# Reading an antibody interface with a Synechococcus DUF3303 protein

The target, a DUF3303 domain-containing protein from an unclassified Synechococcus: MHHYQLNWNFASQEDSWAAGVAFADYIRSGSPADRFDGFEVKYRVCDPQGGWGTAIVCADHISKVWQHTAPWIKHFKVQIEINPVMSDDEFVANQEAVYAAAG

The starting antibody Fv, heavy and light variable domains: VH: EVKLLESGPGLVQPSQTLSLTCTVSGFSLSEYRVSWVRQPPGKGLEWIAAIFAIELKVYNSALKSRLSINRDTSKSQVFLKMNSLQTEDTAIYFCTRYGRKTFRYYWGPGTMVTVSS VL: DIQMTQSPPSLSASLGDKVTITCQASQDVEKYFAWYQQKPGKAPRQLIRYADELLLGTPSRFSGSGSGRDFSFSISNVASEDIASYYCLQFYSGWTFGAGTKLEIK

Predicted starting complex, target first:
Amino acid sequence: MHHYQLNWNFASQEDSWAAGVAFADYIRSGSPADRFDGFEVKYRVCDPQGGWGTAIVCADHISKVWQHTAPWIKHFKVQIEINPVMSDDEFVANQEAVYAAAG
Amino acid sequence: EVKLLESGPGLVQPSQTLSLTCTVSGFSLSEYRVSWVRQPPGKGLEWIAAIFAIELKVYNSALKSRLSINRDTSKSQVFLKMNSLQTEDTAIYFCTRYGRKTFRYYWGPGTMVTVSS
Amino acid sequence: DIQMTQSPPSLSASLGDKVTITCQASQDVEKYFAWYQQKPGKAPRQLIRYADELLLGTPSRFSGSGSGRDFSFSISNVASEDIASYYCLQFYSGWTFGAGTKLEIK
């Protein structure tokens, strides 16, 4: 499983409100696309007034992150930045390999 | 005023494909999911499928291989198809939407589907 | 798939009784859990959301509790208008109703 940071934003308050109705309905249903084979949303927060949000997700391949985000991009005017990131454990594990290669 | 109205064939034969339509008014399918629930005579409720505003489709896993949910947002219609009908598929079929202001679901009146020879 | 085991399948109560219905989920559903009432010949109506939150218009004699896997629903001071079937629902992953509990007045 790999970690990704999602950062999304809307160009306008109107765009944010339009998506917000659907998002609230999605959350009330139990957020069924937040968990599927090879994918999980770990944490999610948003600033509705500022029209943005951020999340940490885990996936076994980046295609699962696209599978999660694409329906929102298709149906709403939202821009989503996807950044690969490391957990504390992943960072520590890689430090030993990096130090060995360097020297 | 939010309304949902189911329509379907009534009587169908085993092995045929069921086609149901939920016609909605008072809201946009781009804002709310619509779900299908059925109730066999004298038995409990069984959730079948939903289609979300983002066109995410979720199915009851026991029925998934026989189900297809679709929509036409411009016609305010949601469609449910069920292949390979069996007599145990006899039920009243409802479509529903969550009522944001009341925190309860709006339900259509249901449409009876009888699967028999 | 999440299974819901609802008990009892039926209840007989006298007016003024307290009754309790339970549901057990086959896995942790947190608080993504609801209780429904269905009167004969009518569509189901949601009474309680998120396991313990009474919806507007739900009489205060109804209550819900629980989280995770074990949930209960109670009616204190049962009235004749409470004659109905009651269903639990999990919505953590998909939707699964319990088999239902039919409440009758003796």
């Amino acid at each position: 499983m790999h970690h990704y940071q999602l950062n999304w934003n809307f160009a306008s308050q109107e765009d944010s409100w339009a998506a917000g109705v659907a998002f609230a309905d999605y959350i009330r249903s139990g957020s069924p696309a937040d968990r599927f084979d090879g994918f999980e949303v770990k944490y999610r927060v948003c600033d509705p007034q500022g029209g943005w949000g951020t999340a940490i997700v885990c996936a076994d391949h980046i295609s699962k992150v696209w599978q999660h985000t694409a329906p929102w991009i298709k149906h709403f005017k939202v821009q989503i930045e996807i950044n690969p990131v490391m957990s504390d454990d992943e960072f520590v594990a890689n430090q030993e390999a990096v130090y060995a290669a360097a020297g | 005023e939010v309304k949902l109205l189911e329509s379907g064939p009534g009587l169908v034969q085993p092995s045929q494909t069921l086609s149901l339509t939920c016609t909605v008014s008072g809201f946009s399918l781009s804002e709310y999911r619509v779900s299908w629930v059925r109730q066999p005579p004298g038995k409990g409720l069984e959730w079948i499928a939903a289609i979300f505003a983002i066109e995410l489709k979720v199915y009851n896993s026991a029925l998934k291989s026989r189900l297809s949910i679709n929509r036409d947002t411009s016609k305010s219609q949601v469609f449910l198809k069920m292949n390979s009908l069996q007599t145990e598929d006899t039920a009243i079929y409802f479509c529903t939407r969550y009522g944001r202001k009341t925190f309860r679901y709006y339900w259509g009146p249901g449409t009876m589907v009888t699967v028999s020879s | 798939d999440i299974q819901m085991t609802q008990s009892p399948p039926s209840l007989s109560a006298s007016l003024g009784d307290k009754v309790t219905i339970t549901c057990q989920a086959s896995q942790d559903v947190e608080k993504y859990f609801a209780w429904y009432q269905q009167k004969p010949g009518k569509a189901p109506r949601q009474l309680i959301r998120y396991a313990d939150e009474l919806l507007l218009g739900t009489p205060s004699r109804f209550s819900g509790s629980g989280s995770g896997r074990d949930f209960s629903f109670s009616i204190s001071n049962v009235a004749s208008e409470d004659i109905a079937s009651y269903y639990c629902l999990q919505f953590y992953s998909g939707w699964t109703f319990g088999a239902g509990t039919k409440l009758e007045i003796k």

The site includes a target helix bearing V21, A22, A24, D25, Y26, R28 and S29, the following loop with G30, P32 and A33, and a second patch of P71, W72, K74, H75 and F76. Numbering runs sequentially along each chain.

Every structure and effect here comes from comparing computed models, and nothing is measured. Each variant is judged against the parent, the best design so far.

## 1. Heavy R33→H and light F91→Q

Heavy R33 forms a salt bridge and hydrogen bonds with target D25 and touches S29. Light F91 grazes target R28, S29 and G30. The thing to know about this pair is that it leaves predicted binding about the same, so the parent stays. Histidine loses the salt bridge but still hydrogen-bonds to D25, while glutamine bonds to the S29 backbone, perhaps compensating.

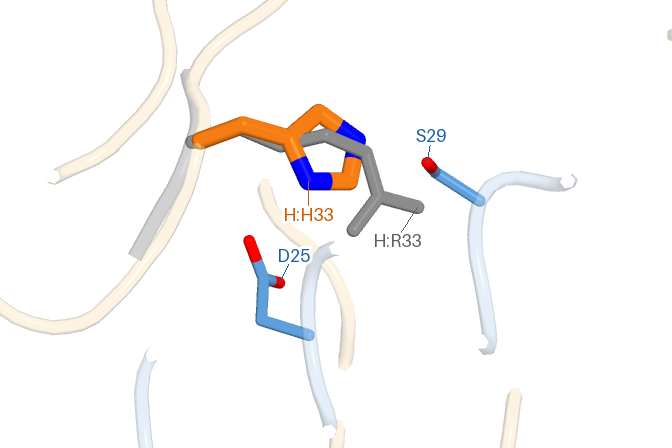
Heavy R33→H beside target D25 and S29, with the old side chain gray, the new one orange and target residues blue. Throughout, dashed lines are the polar contacts of just the one model drawn; a bond that most other predictions lack is treated as absent in the text.

## 2. Heavy V58→T and light Y92→W

Heavy V58 rests against target P32, and light Y92 lies along target R35, making a backbone hydrogen bond. In a word, the prediction is worse, and the parent stays. The model cannot place this variant reliably. A polar group beside proline or a bulkier ring beside R35 could be responsible.

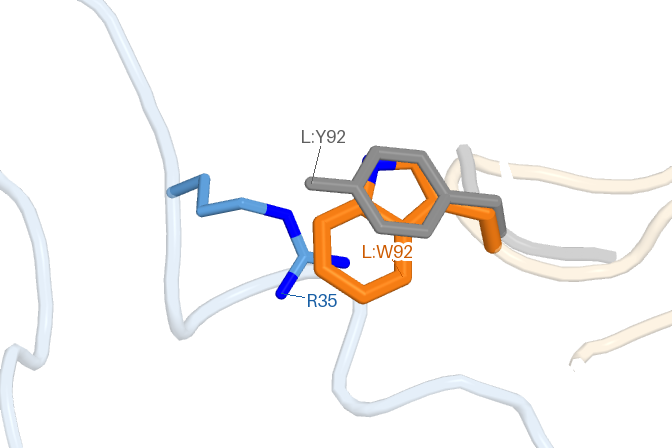
Light Y92→W beside target R35.

## 3. Light F91→E and Y92→K

Light F91 brushes target R28 through G30, while light Y92 holds target R35. Predicted affinity increases, making this the new parent. Both new side chains only skim the target, and the R35 contact disappears. Heavy S30 and A53 gain backbone hydrogen bonds to target H75, so the benefit may come from a shifted fit.

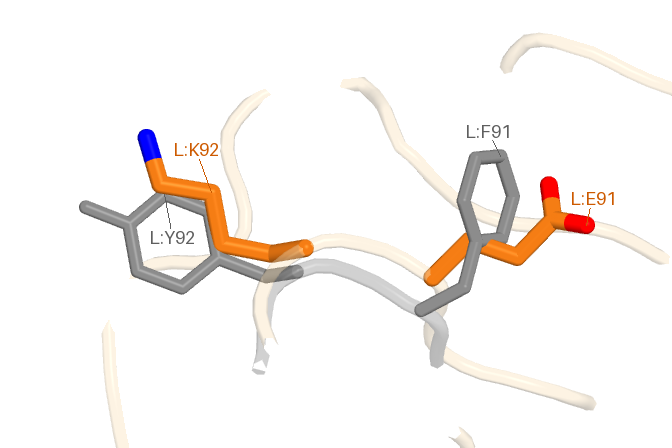
Light F91→E and Y92→K, with the old binder laid onto the new pose and no target residue close enough to draw.

## 4. Heavy L56→N and R100→Q

Heavy L56 sits against target Y26 and A33, and heavy R100 against target V21. Built into the parent, these replacements greatly loosen predicted binding and are dropped. No dependable pose emerges. Asparagine plausibly suits that nonpolar surface poorly, though the pair does not isolate its effect.

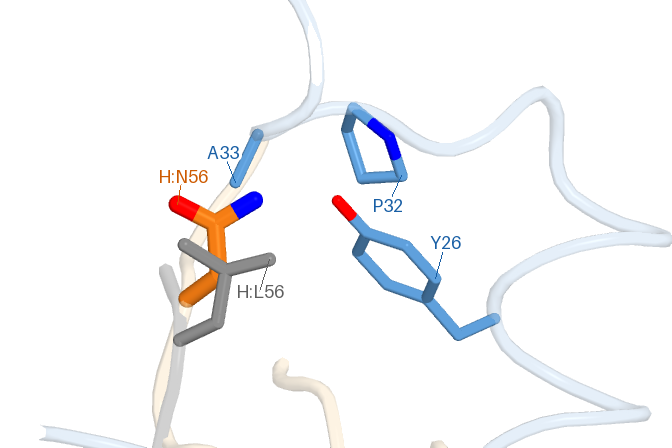
Heavy L56→N beside target Y26, P32 and A33.

## 5. Heavy S30→W and F52→L

Heavy S30 makes a backbone hydrogen bond to target H75, and heavy F52 nestles among target Y26, S29 and P32. The model expects binding to fall, so the parent stands. Tryptophan adds contact with H75 and leucine keeps the same neighbors, but heavy L56 loses target A33. Leucine may fill the space less well, or tryptophan may nudge the loops.

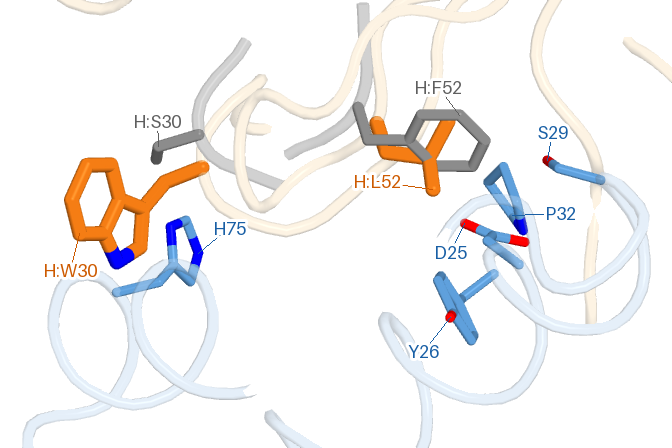
Heavy F52→L and S30→W near target D25, Y26, S29, P32 and H75.

## 6. Heavy S30→T and I54→S

Heavy S30 bonds to target H75, while heavy I54 fits against target P71, W72, H75 and F76. Predicted binding is far down on the parent, and neither replacement is kept. The pose becomes uncertain. Removing isoleucine from a cluster of rings is the likelier cause, although threonine may contribute.

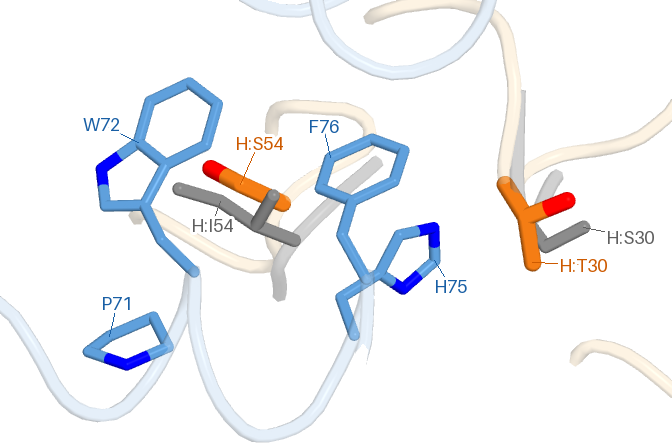
Heavy I54→S and S30→T, laid onto the parent's pose beside target P71, W72, H75 and F76.

## 7. Heavy R100→I

Heavy R100 leans on target V21. This replacement strengthens the predicted interaction and joins the parent. Isoleucine meets target A24 and R28, and heavy Y98 gains a hydrogen bond to R28. A nonpolar side chain probably suits the helix face, and it removes a positive charge near R28.

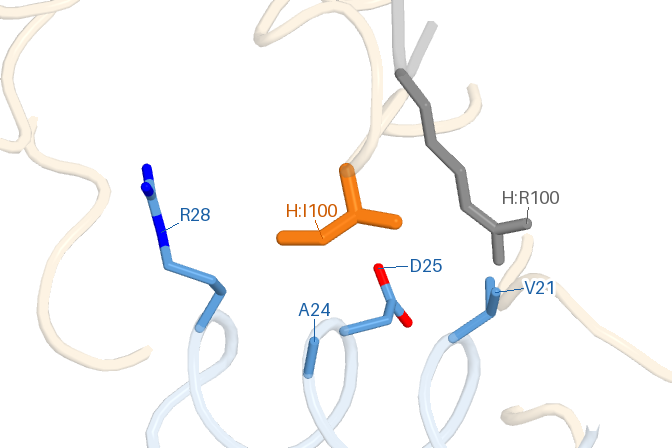
Heavy R100→I beside target V21, A24, D25 and R28.

## 8. Heavy E31→W and Y98→R

Heavy E31 skims target V21 and A22, while heavy Y98 lies against target R28 and hydrogen-bonds to it. The predicted verdict is much worse, and the pair is discarded. The model finds no convincing arrangement. Arginine could repel R28, or tryptophan could crowd the helix.

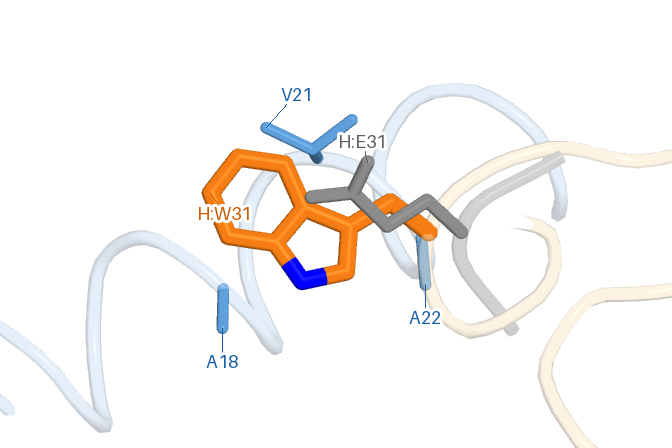
Heavy E31→W beside target A18, V21 and A22.

## 9. Heavy I100→V

Heavy I100 touches target A24 and R28. Predicted affinity roughly matches the parent, which keeps isoleucine. Valine retains A24 but loses R28, suggesting that a smaller branched side chain is enough.

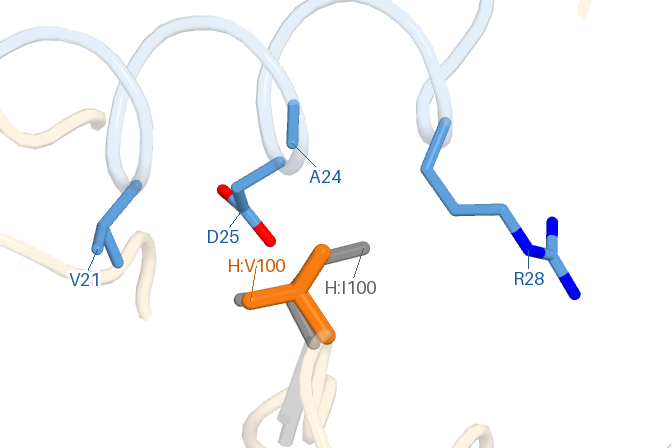
Heavy I100→V beside target V21, A24, D25 and R28.

## 10. Light F33→L and E91→F

Neither light F33 nor light E91 has a consistent target contact in this parent. Together the replacements loosen predicted binding and are set aside. Leucine makes no steady contact, the restored phenylalanine grazes target R28 through G30, and heavy I100 loses target A24 and R28. Either replacement might disturb the neighboring heavy loop.

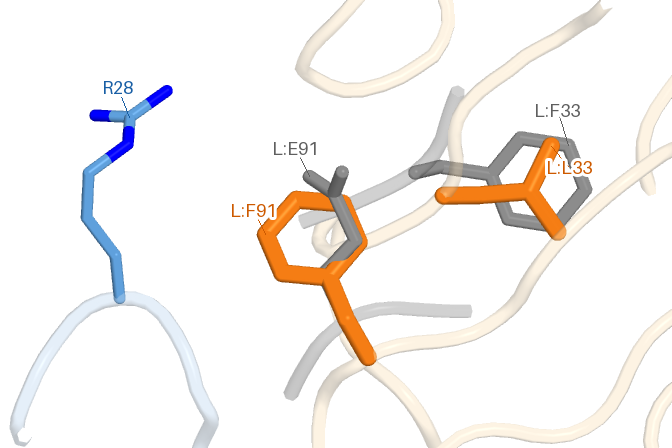
Light E91→F and F33→L near target R28, with the old binder laid onto the new pose.

## 11. Light K92→L

Light K92 just brushes target G30. The model expects binding to fall, so lysine stays. Leucine only skims target S29 and G30, and heavy I100 loses target R28. These small changes explain little, though a greasy side chain may gain nothing at this exposed edge.

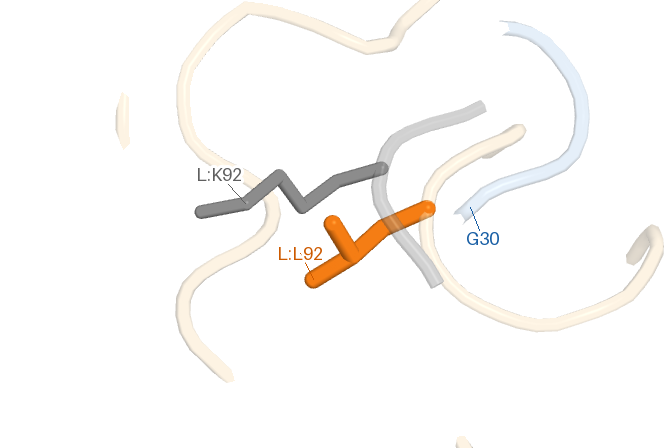
Light K92→L near target G30, with the old binder laid onto the new pose.

## 12. Heavy Y98→L and light E91→D

Heavy Y98 touches and hydrogen-bonds to target R28, while light E91 has no steady partner. Predicted binding is down, leaving the parent unchanged. Leucine keeps the contact without the hydrogen bond. Aspartate forms a salt bridge to R28, but heavy R33 loses its bridge to target D25, possibly a poor exchange.

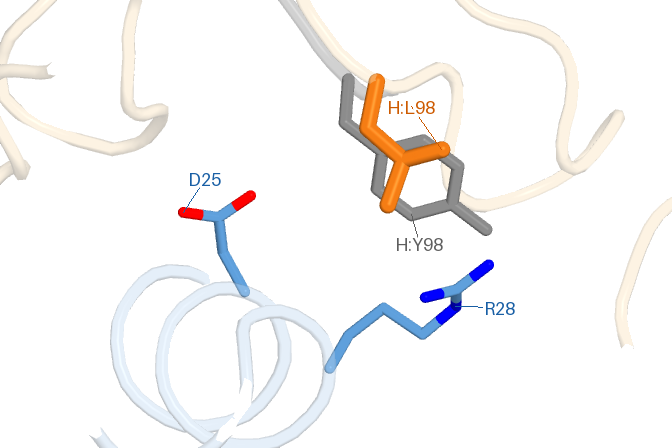
Heavy Y98→L beside target D25 and R28.

## 13. Heavy Y98→T

Heavy Y98, the partner of target R28, now changes alone. This leaves the predicted interaction about level, and the parent keeps tyrosine. Threonine only grazes target D25, while hydrogen bonds appear from heavy S30 and A53 to target H75 and from heavy R33 to target S29. Tyrosine therefore seems dispensable, and its loss alone is unlikely to explain variants 8 and 12.

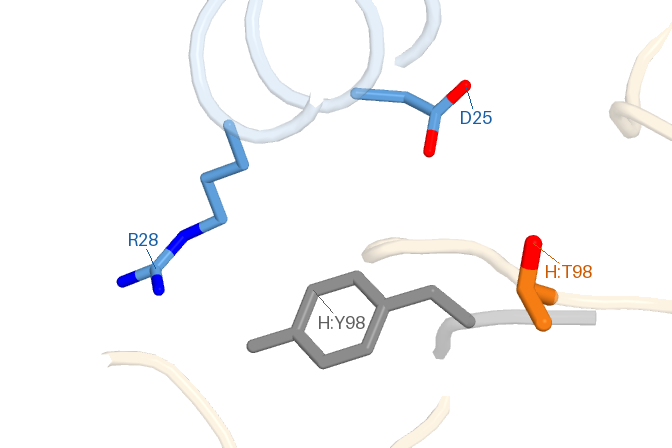
Heavy Y98→T beside target D25 and R28.

## 14. Heavy K101→E and light W95→Q

Neither heavy K101 nor light W95 touches the target consistently. In a word, the prediction is better, and this becomes the parent. The new residues also lack steady contacts, but heavy E31 regains target V21 and heavy I100 trades target R28 for D25. The effect is presumably indirect, through loop shape or charge, and cannot be assigned to either replacement.

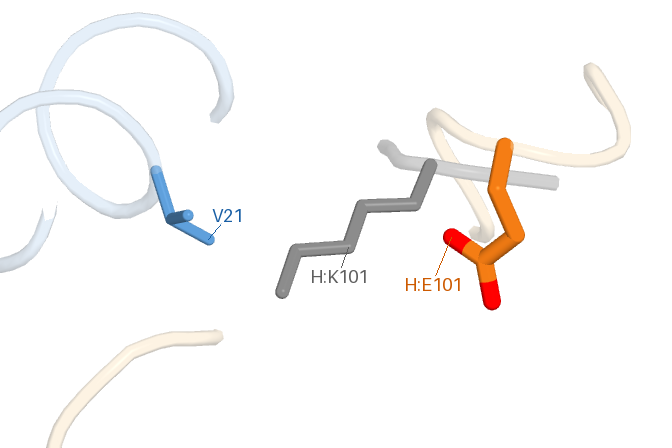
Heavy K101→E with target V21.

## 15. Heavy A53→V

Heavy A53 lightly touches target A22 and H75. Predicted affinity decreases, so alanine stays. Valine presses against target A22, H75 and F76 and makes a backbone hydrogen bond to H75. However, heavy E31 and Y32 lose target V21, and heavy R33 loses its backbone bond to target D25. The added bulk may lever that loop away from the helix.

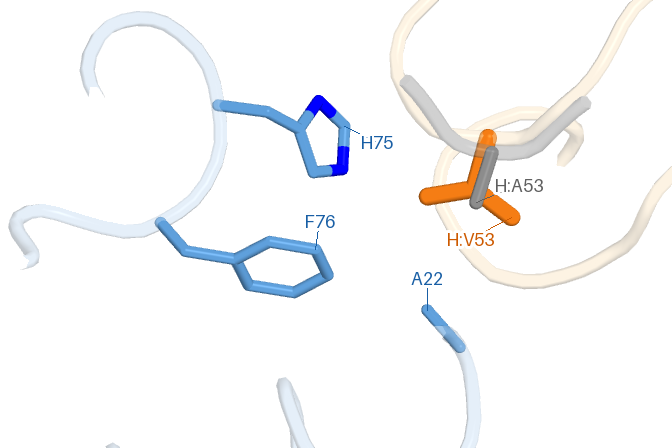
Heavy A53→V beside target A22, H75 and F76.

## 16. Heavy A53→V and light Y32→H

Heavy A53 skims target A22 and H75, and light Y32 skims target R28. The pair loosens predicted binding and is not kept. Valine meets A22 and H75, and histidine hydrogen-bonds to R28. The same V21 and D25 contacts vanish as in variant 15, so the new bond apparently cannot cover valine's cost.

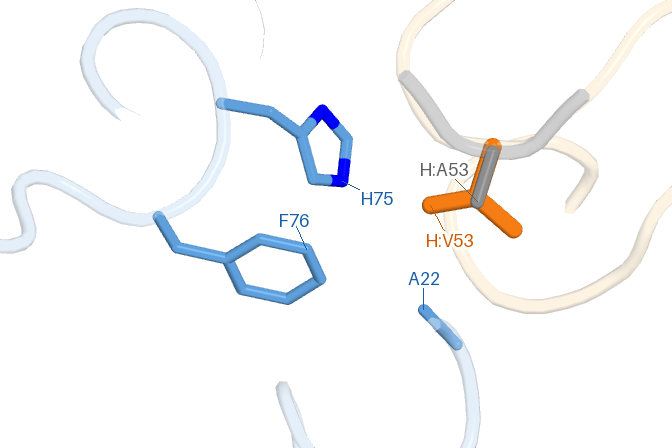
Heavy A53→V in this pair, beside target A22, H75 and F76.

## 17. Heavy A53→V and Y105→D

Heavy A53 sits lightly by target A22 and H75, while heavy Y105 has no steady target contact. The model expects binding to hold, and the parent remains. Valine again adds contact with A22 and H75 while the same V21 and D25 contacts go, but heavy I100 regains target R28. Since valine alone is unfavorable, aspartate seems to offset it, despite making no steady contact itself.

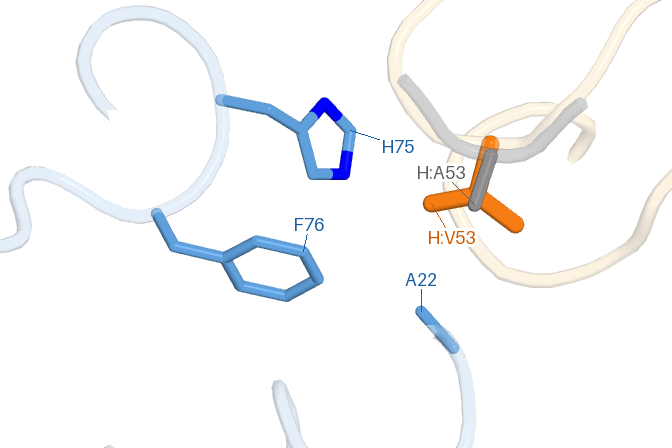
Heavy A53→V from the pair with Y105→D, beside target A22, H75 and F76.

## The resulting design

The best design is variant 14, carrying heavy R100→I and K101→E with light F91→E, Y92→K and W95→Q. It is predicted to bind far better than the start, with moderate confidence in the modelled interface.

Its sequence: VH: EVKLLESGPGLVQPSQTLSLTCTVSGFSLSEYRVSWVRQPPGKGLEWIAAIFAIELKVYNSALKSRLSINRDTSKSQVFLKMNSLQTEDTAIYFCTRYGIETFRYYWGPGTMVTVSS VL: DIQMTQSPPSLSASLGDKVTITCQASQDVEKYFAWYQQKPGKAPRQLIRYADELLLGTPSRFSGSGSGRDFSFSISNVASEDIASYYCLQEKSGQTFGAGTKLEIK

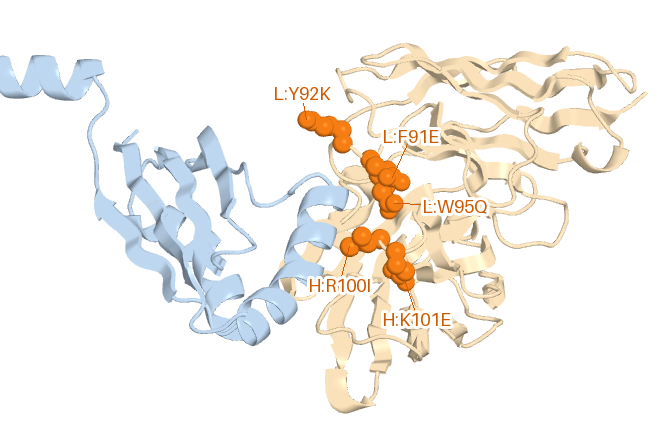
The whole final complex, with the target pale blue, the binder pale orange and side chains that differ from the start as orange spheres.

## What this target wants

The predictions favor keeping a nonpolar heavy-chain core: I54 against target P71, W72, H75 and F76, with F52, L56 and V58 covering target Y26, P32 and A33. Variants changing these all fare worse, though each carries a second replacement.

They also favor complementary charges around that core. In the final model heavy R33 pairs with target D25, heavy E55 with target K74, and light E91 with target R28, although the E91 bridge is absent from earlier parents and E55 is untested. Heavy 100 suits isoleucine or valine against target A24, heavy 53 is safest as alanine, and heavy 98 accepts tyrosine or threonine. Light 92 prefers lysine to leucine.

The models suggest avoiding polar replacements in the core, positive charge near target R28, and bulk that draws heavy E31, Y32 and R33 off the helix. An added local contact does not guarantee better predicted binding, and residues with no steady contact can still matter.